How could a small protein grip a surface that was oily in one place, charged beside it, and lined with exposed backbone a little further along? That was the problem posed by this site on the dinitrogenase iron-molybdenum cofactor protein from an unclassified Methanoregula.

The target sequence, possibly a single domain, was: MKICITARGKTLDSAFERHFARTPFFIFYDTETRKSEAILNGFVISDTRIGQNAVRLLKNNGLDAVITGEIGENARALLTGANIALHLFSDTGTIRQVISEYLKSQEQNALSGTARPT

The starting minibinder, 73 residues long, was: SLRALRNLIEITRDNLAEAERILITGIGDPDDAADALADDDDNDAPMTLRTARRSYPKMLAWLRELQALEAAQ

This is the structural model for those sequences.
Amino acid sequence: MKICITARGKTLDSAFERHFARTPFFIFYDTETRKSEAILNGFVISDTRIGQNAVRLLKNNGLDAVITGEIGENARALLTGANIALHLFSDTGTIRQVISEYLKSQEQNALSGTARPT
Amino acid sequence: SLRALRNLIEITRDNLAEAERILITGIGDPDDAADALADDDDNDAPMTLRTARRSYPKMLAWLRELQALEAAQ
């Protein structure tokens, strides 16, 4: 599965960024191959349609989920419409730590029965 | 990746085309509607004439950088 994490830098050792649409980078992580890719978020420069453009990028790249701290109502609705799961992370840490905690939560859900879609 | 880069280019071109239409016609979305949406952290405000004037040169410059990166692939 492919997940997106909002990040302050290009690497898995970079800090997690709480803001979805205004994040400096999106990190795409493939949980099967463990490969990552950092995408510069230039949509912030345009100063409009920032959340719409972010969700369009994620949908076009086949993301299954996004991990972020805060998200606006319009972007949240667009993620739902695109079948991209939203996972809110309210702590601080590196991208590597965020991914590790996300994967633990997914394993816990699988052990407690049918995983909830989203 | 080249796929993500091409998607960034496509999305940026679409935004530039909208800004160009607004600049040519002088007709964008009302400032009041844009101001209401601008309080959203995601800033999904519709494009006004003011926003088109401010953002067009920035988006054009970013598109040129993206296209240069694509050509270097």

All structures and effects on binding described here were inferred by computation, not observed. The binder met the target with two helices and the loop between them. Each mutant was made from the best design so far, the parent sequence, and its mutations were kept only if it did better.

D42W/M59S underperformed in silico. In the binder's loop, D42 had hydrogen-bonded to the backbone of the target's G51 and G72, whereas tryptophan gave up those bonds and lay against Q52, N74 and L78. On the second helix, serine barely reached the target's S46, where methionine had rested. Either loss could have been responsible.

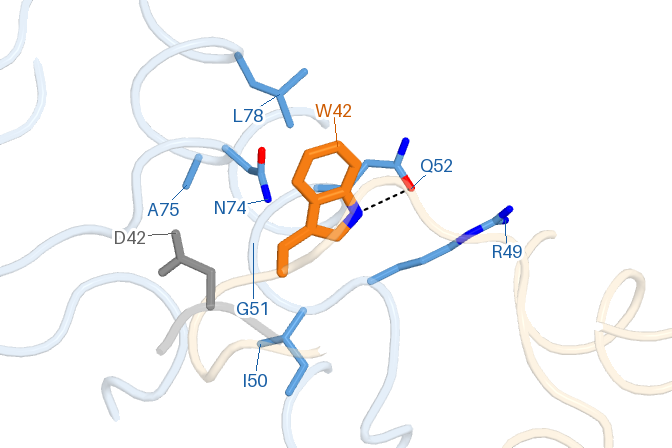
D42W, with the old binder laid onto the new pose, shows the old side chain in gray, the new in orange and target residues including G51, Q52, N74 and L78 in blue. In every panel, a dashed line is a polar contact in that particular model; the text follows the consensus of the predictions, so the two can differ.

I11D/E18T/D42W was strongly disfavored by the calculation, which found no reliable pose. On the first helix, I11 had nestled among the target's F43, N53, R56 and L57, and E18 had paired with its R49. Burying a carboxylate in place of isoleucine was plausibly costly, though the other mutations may have contributed.

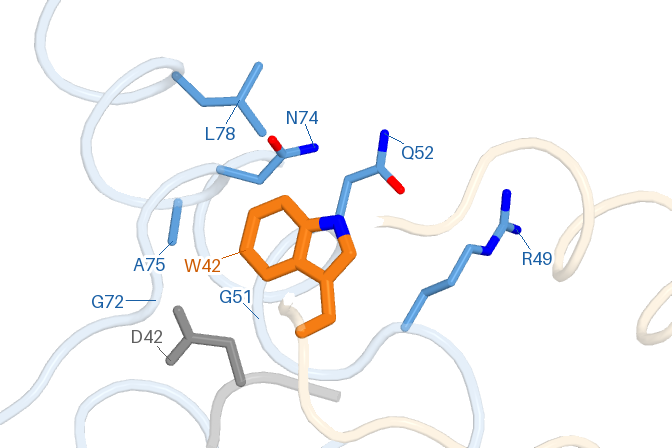
D42W is shown with target residues including R49, G51, G72 and N74.

L8Q/D44N left predicted binding about the same. Glutamine traded leucine's hydrophobic contact with the target's I39, F43 and L57 for a hydrogen bond to the L40 backbone. In the loop, asparagine preserved aspartate's bonds to the backbone of the target's G51 and Q52, suggesting that these did not require a charge.

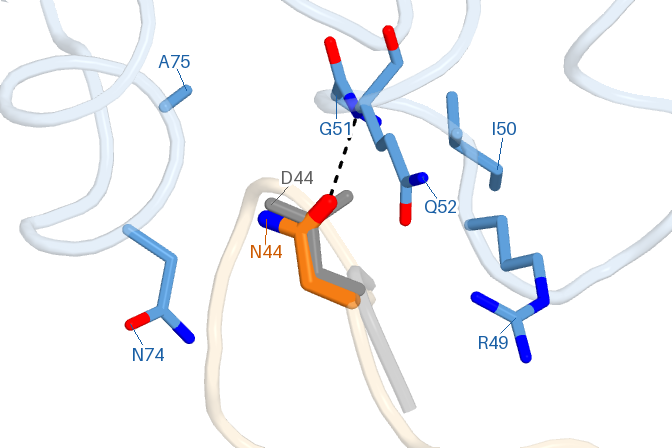
D44N appears beside the target's G51, Q52 and N74.

With D29A/N43G the modelled interface improved, and this mutant became the parent sequence. Binder position 29 had no lasting target contact in either form. Glycine at 43 shed asparagine's hydrogen bonds to the target's D47 but kept the backbone pairing with R49 and I50. Its flexibility may have eased that pairing, although neither mutation was tested alone.

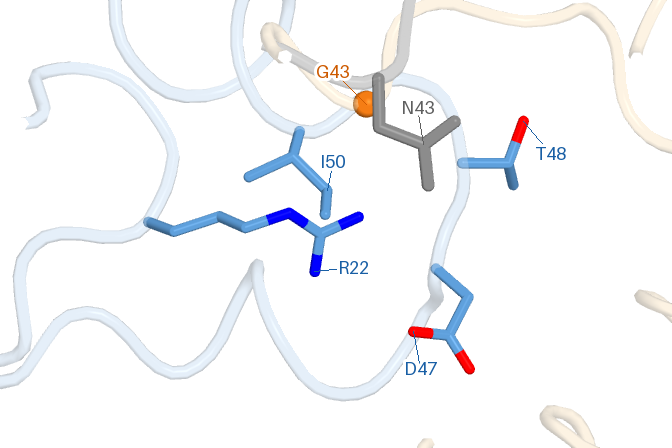
N43G is shown with the target's R22, D47, T48 and I50.

S1M/L8G was predicted to diminish binding sharply, and no trustworthy pose emerged. The binder lost the serine hydroxyl that had bonded to the target's E37 and the leucine that had covered I39, F43 and L57. Glycine also tends to destabilize helices, which may have compounded the damage.

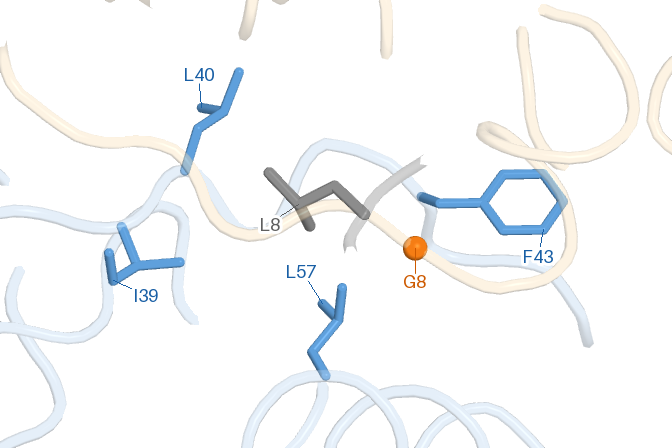
L8G is shown against the target's I39, L40, F43 and L57.

The calculation disfavored L8A/E10F/D42E. Alanine scarcely reached the target's L57, and phenylalanine only grazed R56, with which E10 had formed a salt bridge. In the loop, E42 paired with the target's R22 but abandoned aspartate's bonds to G51, G72 and A75. The new charge pair apparently did not cover the combined losses.

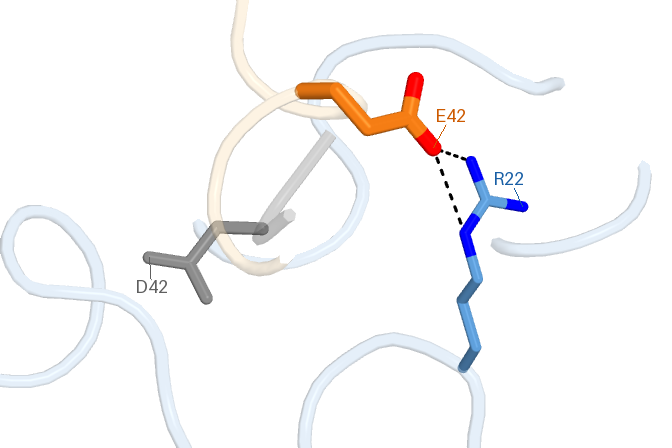
D42E appears with the target's R22, the old binder overlaid on the new pose.

A4V/N15F outperformed the parent sequence in silico and replaced it. Both original residues, on the first helix, had only brushed the target. Valine now settled against the target's F28, E37 and I39, while phenylalanine lay across S46, T48 and R49. Filling loosely occupied space probably helped, at one position or both.

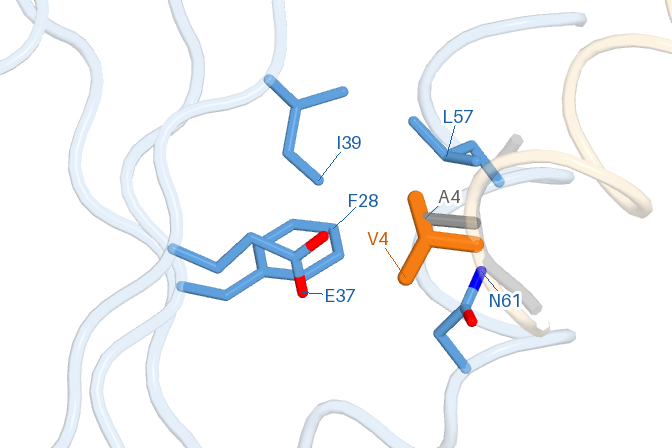
A4V is shown among the target's F28, E37, I39, L57 and N61.

For D41I/D42G, expected affinity hardly moved. Isoleucine added packing against the target's E70, I71 and G72, while glycine surrendered aspartate's contacts with G72, N74 and A75. The binder's backbone still bonded to the target's R22 and G51. Gain and loss may have cancelled, or neither side chain mattered much.

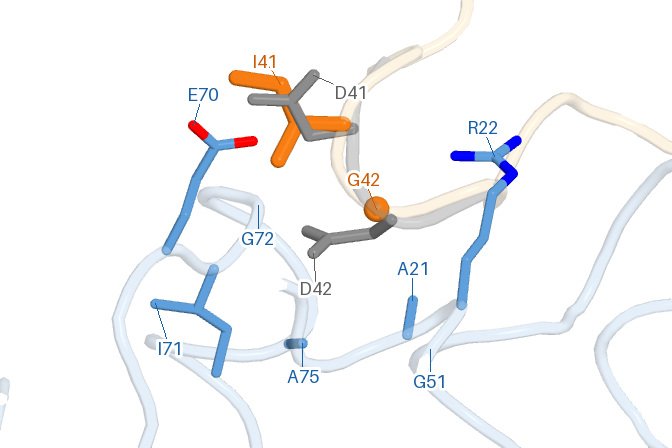
D41I and D42G appear with target residues including R22, G51, E70, I71 and G72.

The modelled interface deteriorated with G43D/D44Y. D44 had hydrogen-bonded to the backbone of the target's I50, G51 and Q52, whereas tyrosine leaned on N74 and L78. The new D43 took over some of those bonds, but glycine's backbone pairing with the target's I50 disappeared, as did that of binder D42 with G51. The loop seemed to have slipped out of register.

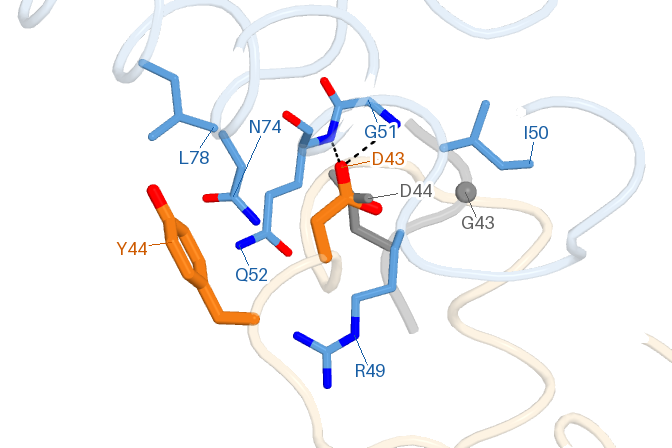
G43D and D44Y are shown with the target's R49 through Q52, N74 and L78, the old binder overlaid on the new pose.

I11S/M59N was expected to reduce affinity greatly. Serine touched only the target's F43, where isoleucine had also reached N53, R56 and L57. On the second helix, asparagine stayed against the target's S46 but lost I45. Both mutations exchanged nonpolar bulk for a smaller polar group, so poorer burial was the likely cause.

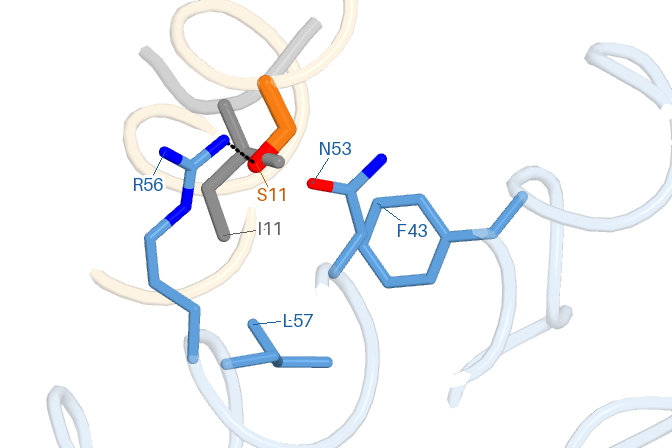
I11S is shown among the target's F43, N53, R56 and L57.

D14A/K58A underperformed in silico by a wide margin. Each helix lost a salt bridge, D14 to the target's R56 and K58 to its D47, and alanine was too short to reproduce lysine's packing on the target's I45. Complementary charges appeared to matter, though the cost could not be divided between the positions.

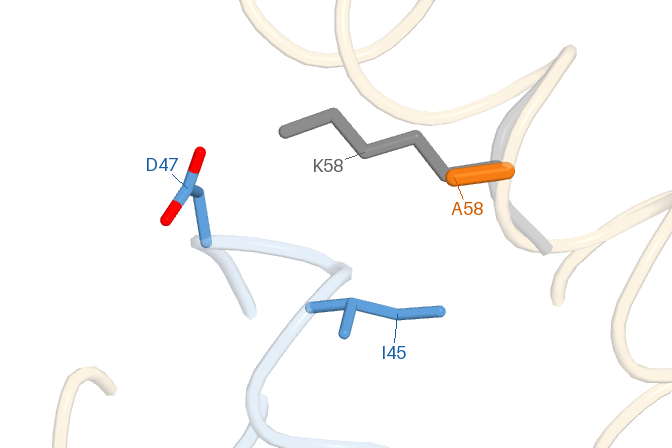
K58A appears beside the target's I45 and D47.

The calculation was essentially indifferent to F15N/S55T. Asparagine exchanged the ring's packing on the target's S46, T48 and R49 for a hydrogen bond to N53, and threonine sat against S46 as serine had. An aromatic residue at binder position 15 thus seemed optional, hinting that valine had contributed to the earlier A4V/N15F gain.

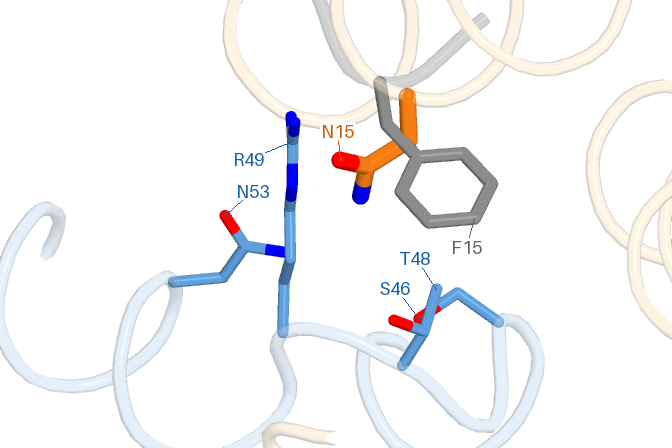
F15N is shown with the target's S46, T48, R49 and N53.

D40E/D41N/P46V, all in the loop, was predicted to diminish binding. The backbone hydrogen bond to the target's R22 moved from binder position 41 to 40, and valine, like proline, only skimmed T48. These small shifts explained little. Losing proline's rigidity may have mattered, as may the distant loss of bonds from binder S1 and N7 to the target's E37 and N61.

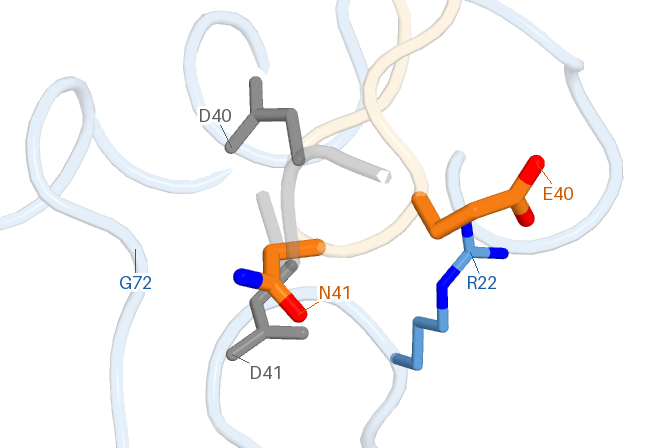
D40E and D41N appear with the target's R22 and G72.

E18R/D41T/S55Q was disfavored by the calculation. Arginine put a positive charge beside the target's R49, where glutamate had made a salt bridge. Threonine touched the target's G72 but lost the backbone bond to R22, while glutamine gained a hydrogen bond to D47. Charge repulsion was a reasonable suspect, though binder D42 also lost contacts.

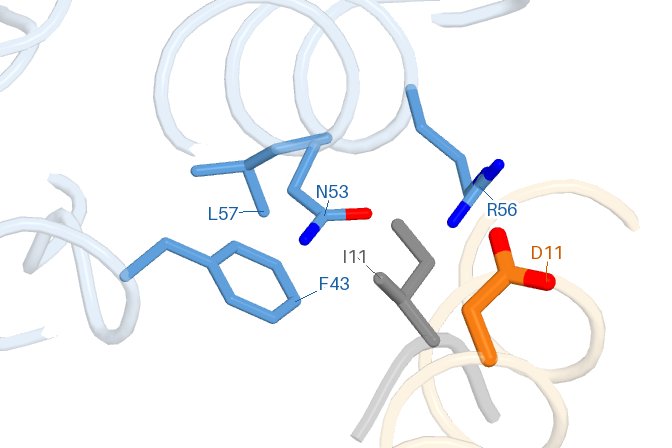
I11D is shown among the target's F43, N53, R56 and L57.



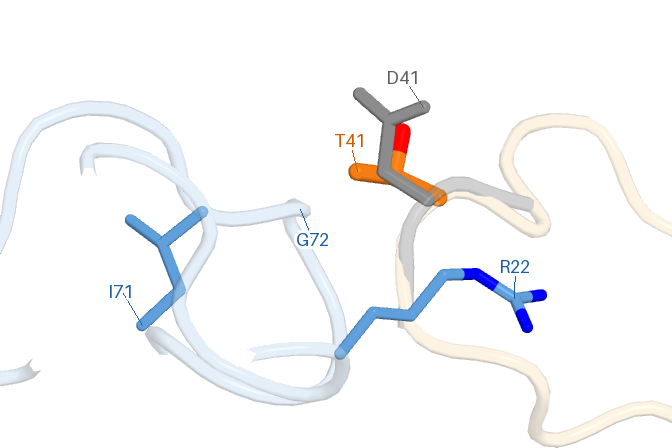
D41T is shown with the target's R22, I71 and G72.

Just before that mutant, I11D/K58Y had been made from the same parent sequence, and the modelled interface deteriorated severely, leaving no dependable pose. Aspartate again placed a charge where isoleucine had met the target's F43 and L57, and tyrosine could not replace lysine's salt bridge to D47. Both probably hurt.

F15Y/D42Q/E65Y was expected to enhance affinity and became the parent sequence. Y15 kept the ring's packing and added a hydrogen bond to the backbone of the target's S46. Q42 made no persistent contact, but neighboring D41 now engaged the target's G72 and E73. Y65, on the second helix, barely met the target's L40. The new bond from Y15 offered an attractive explanation, but it was never isolated.

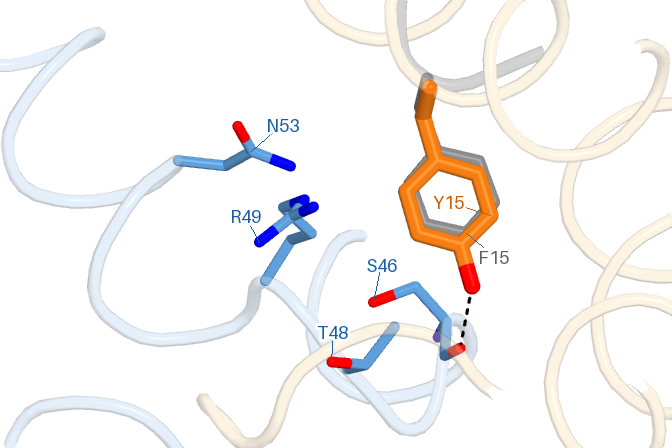
F15Y appears with the target's S46, T48, R49 and N53.

S1R/G43M/W62V underperformed badly in silico. Arginine lost serine's hydrogen bonds to the target's E37. On the second helix, valine touched the target's I45 instead of covering L40 and G42 as tryptophan had. Methionine kept the loop's backbone pairing and added packing on the target's A21, R22 and I50, so the contacts pointed more toward the other mutations, without excluding loop strain.

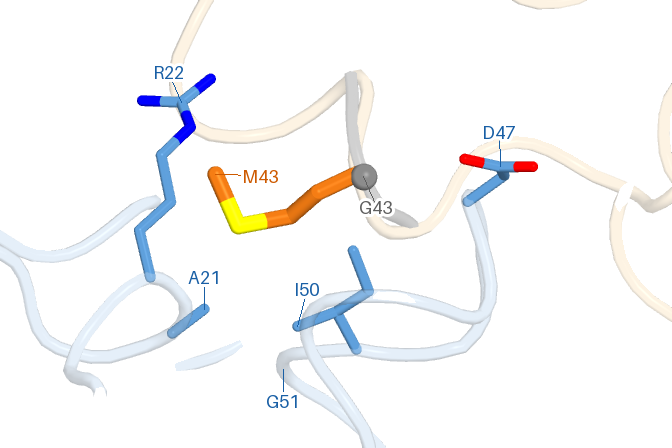
G43M is shown with the target's A21, R22, D47, I50 and G51.

I11Q/A45T was predicted to diminish binding. Glutamine still lay against the target's F43, R56 and L57 and even bonded to the backbone of N53 and L57. In the loop, threonine shifted a backbone hydrogen bond from the target's T48 to R49. The new bonds may not have repaid the cost of stripping water from glutamine's amide.

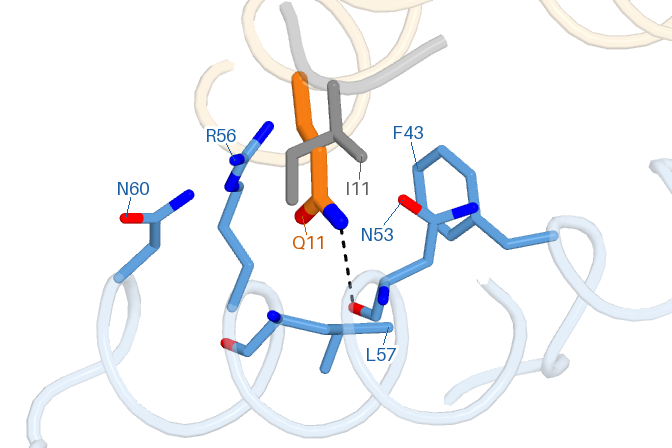
I11Q appears among the target's F43, N53, R56, L57 and N60.

The best design overall carried A4V/N15Y/D29A/D42Q/N43G/E65Y and far outperformed the starting binder in silico, with a confidently predicted interface.

Its sequence was: SLRVLRNLIEITRDYLAEAERILITGIGAPDDAADALADDDQGDAPMTLRTARRSYPKMLAWLRYLQALEAAQ

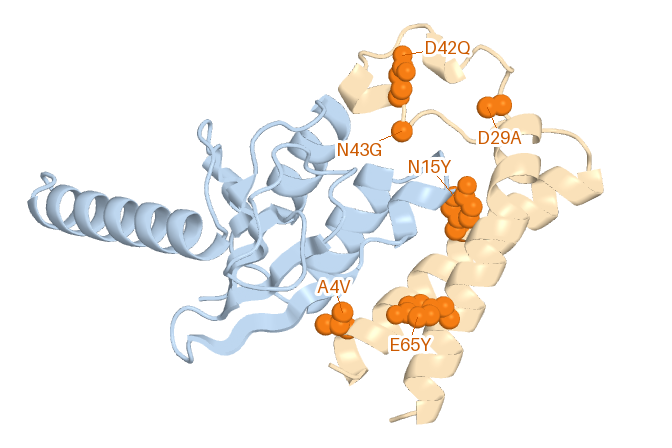
The whole final complex shows the target in pale blue, the binder in pale orange and the side chains that differ from the start as orange spheres.

What, then, did this target want? The predictions favored a first helix with isoleucine at 11 against the target's F43 and L57; every mutant with a polar or charged residue there fell behind, though always alongside other mutations. They also favored valine at binder position 4 and tyrosine at 15. Position 8 suited leucine and tolerated glutamine, while mutants with alanine or glycine there fared poorly.

Around that core, the favored designs matched charges: binder E10 and D14 to the target's R56, E18 to its R49, and binder R54 and K58 to its D47. They kept serine at 1 for hydrogen bonding, and methionine at 59 and tryptophan at 62 for packing. Their loop followed the target's backbone from R49 to Q52, with glycine at 43 and a small hydrogen-bonding side chain at 44, while positions 41 and 42 allowed some variation. The calculations argued against mutants that trimmed the hydrophobic side chains, removed or reversed the paired charges, or disturbed the loop's backbone pairing.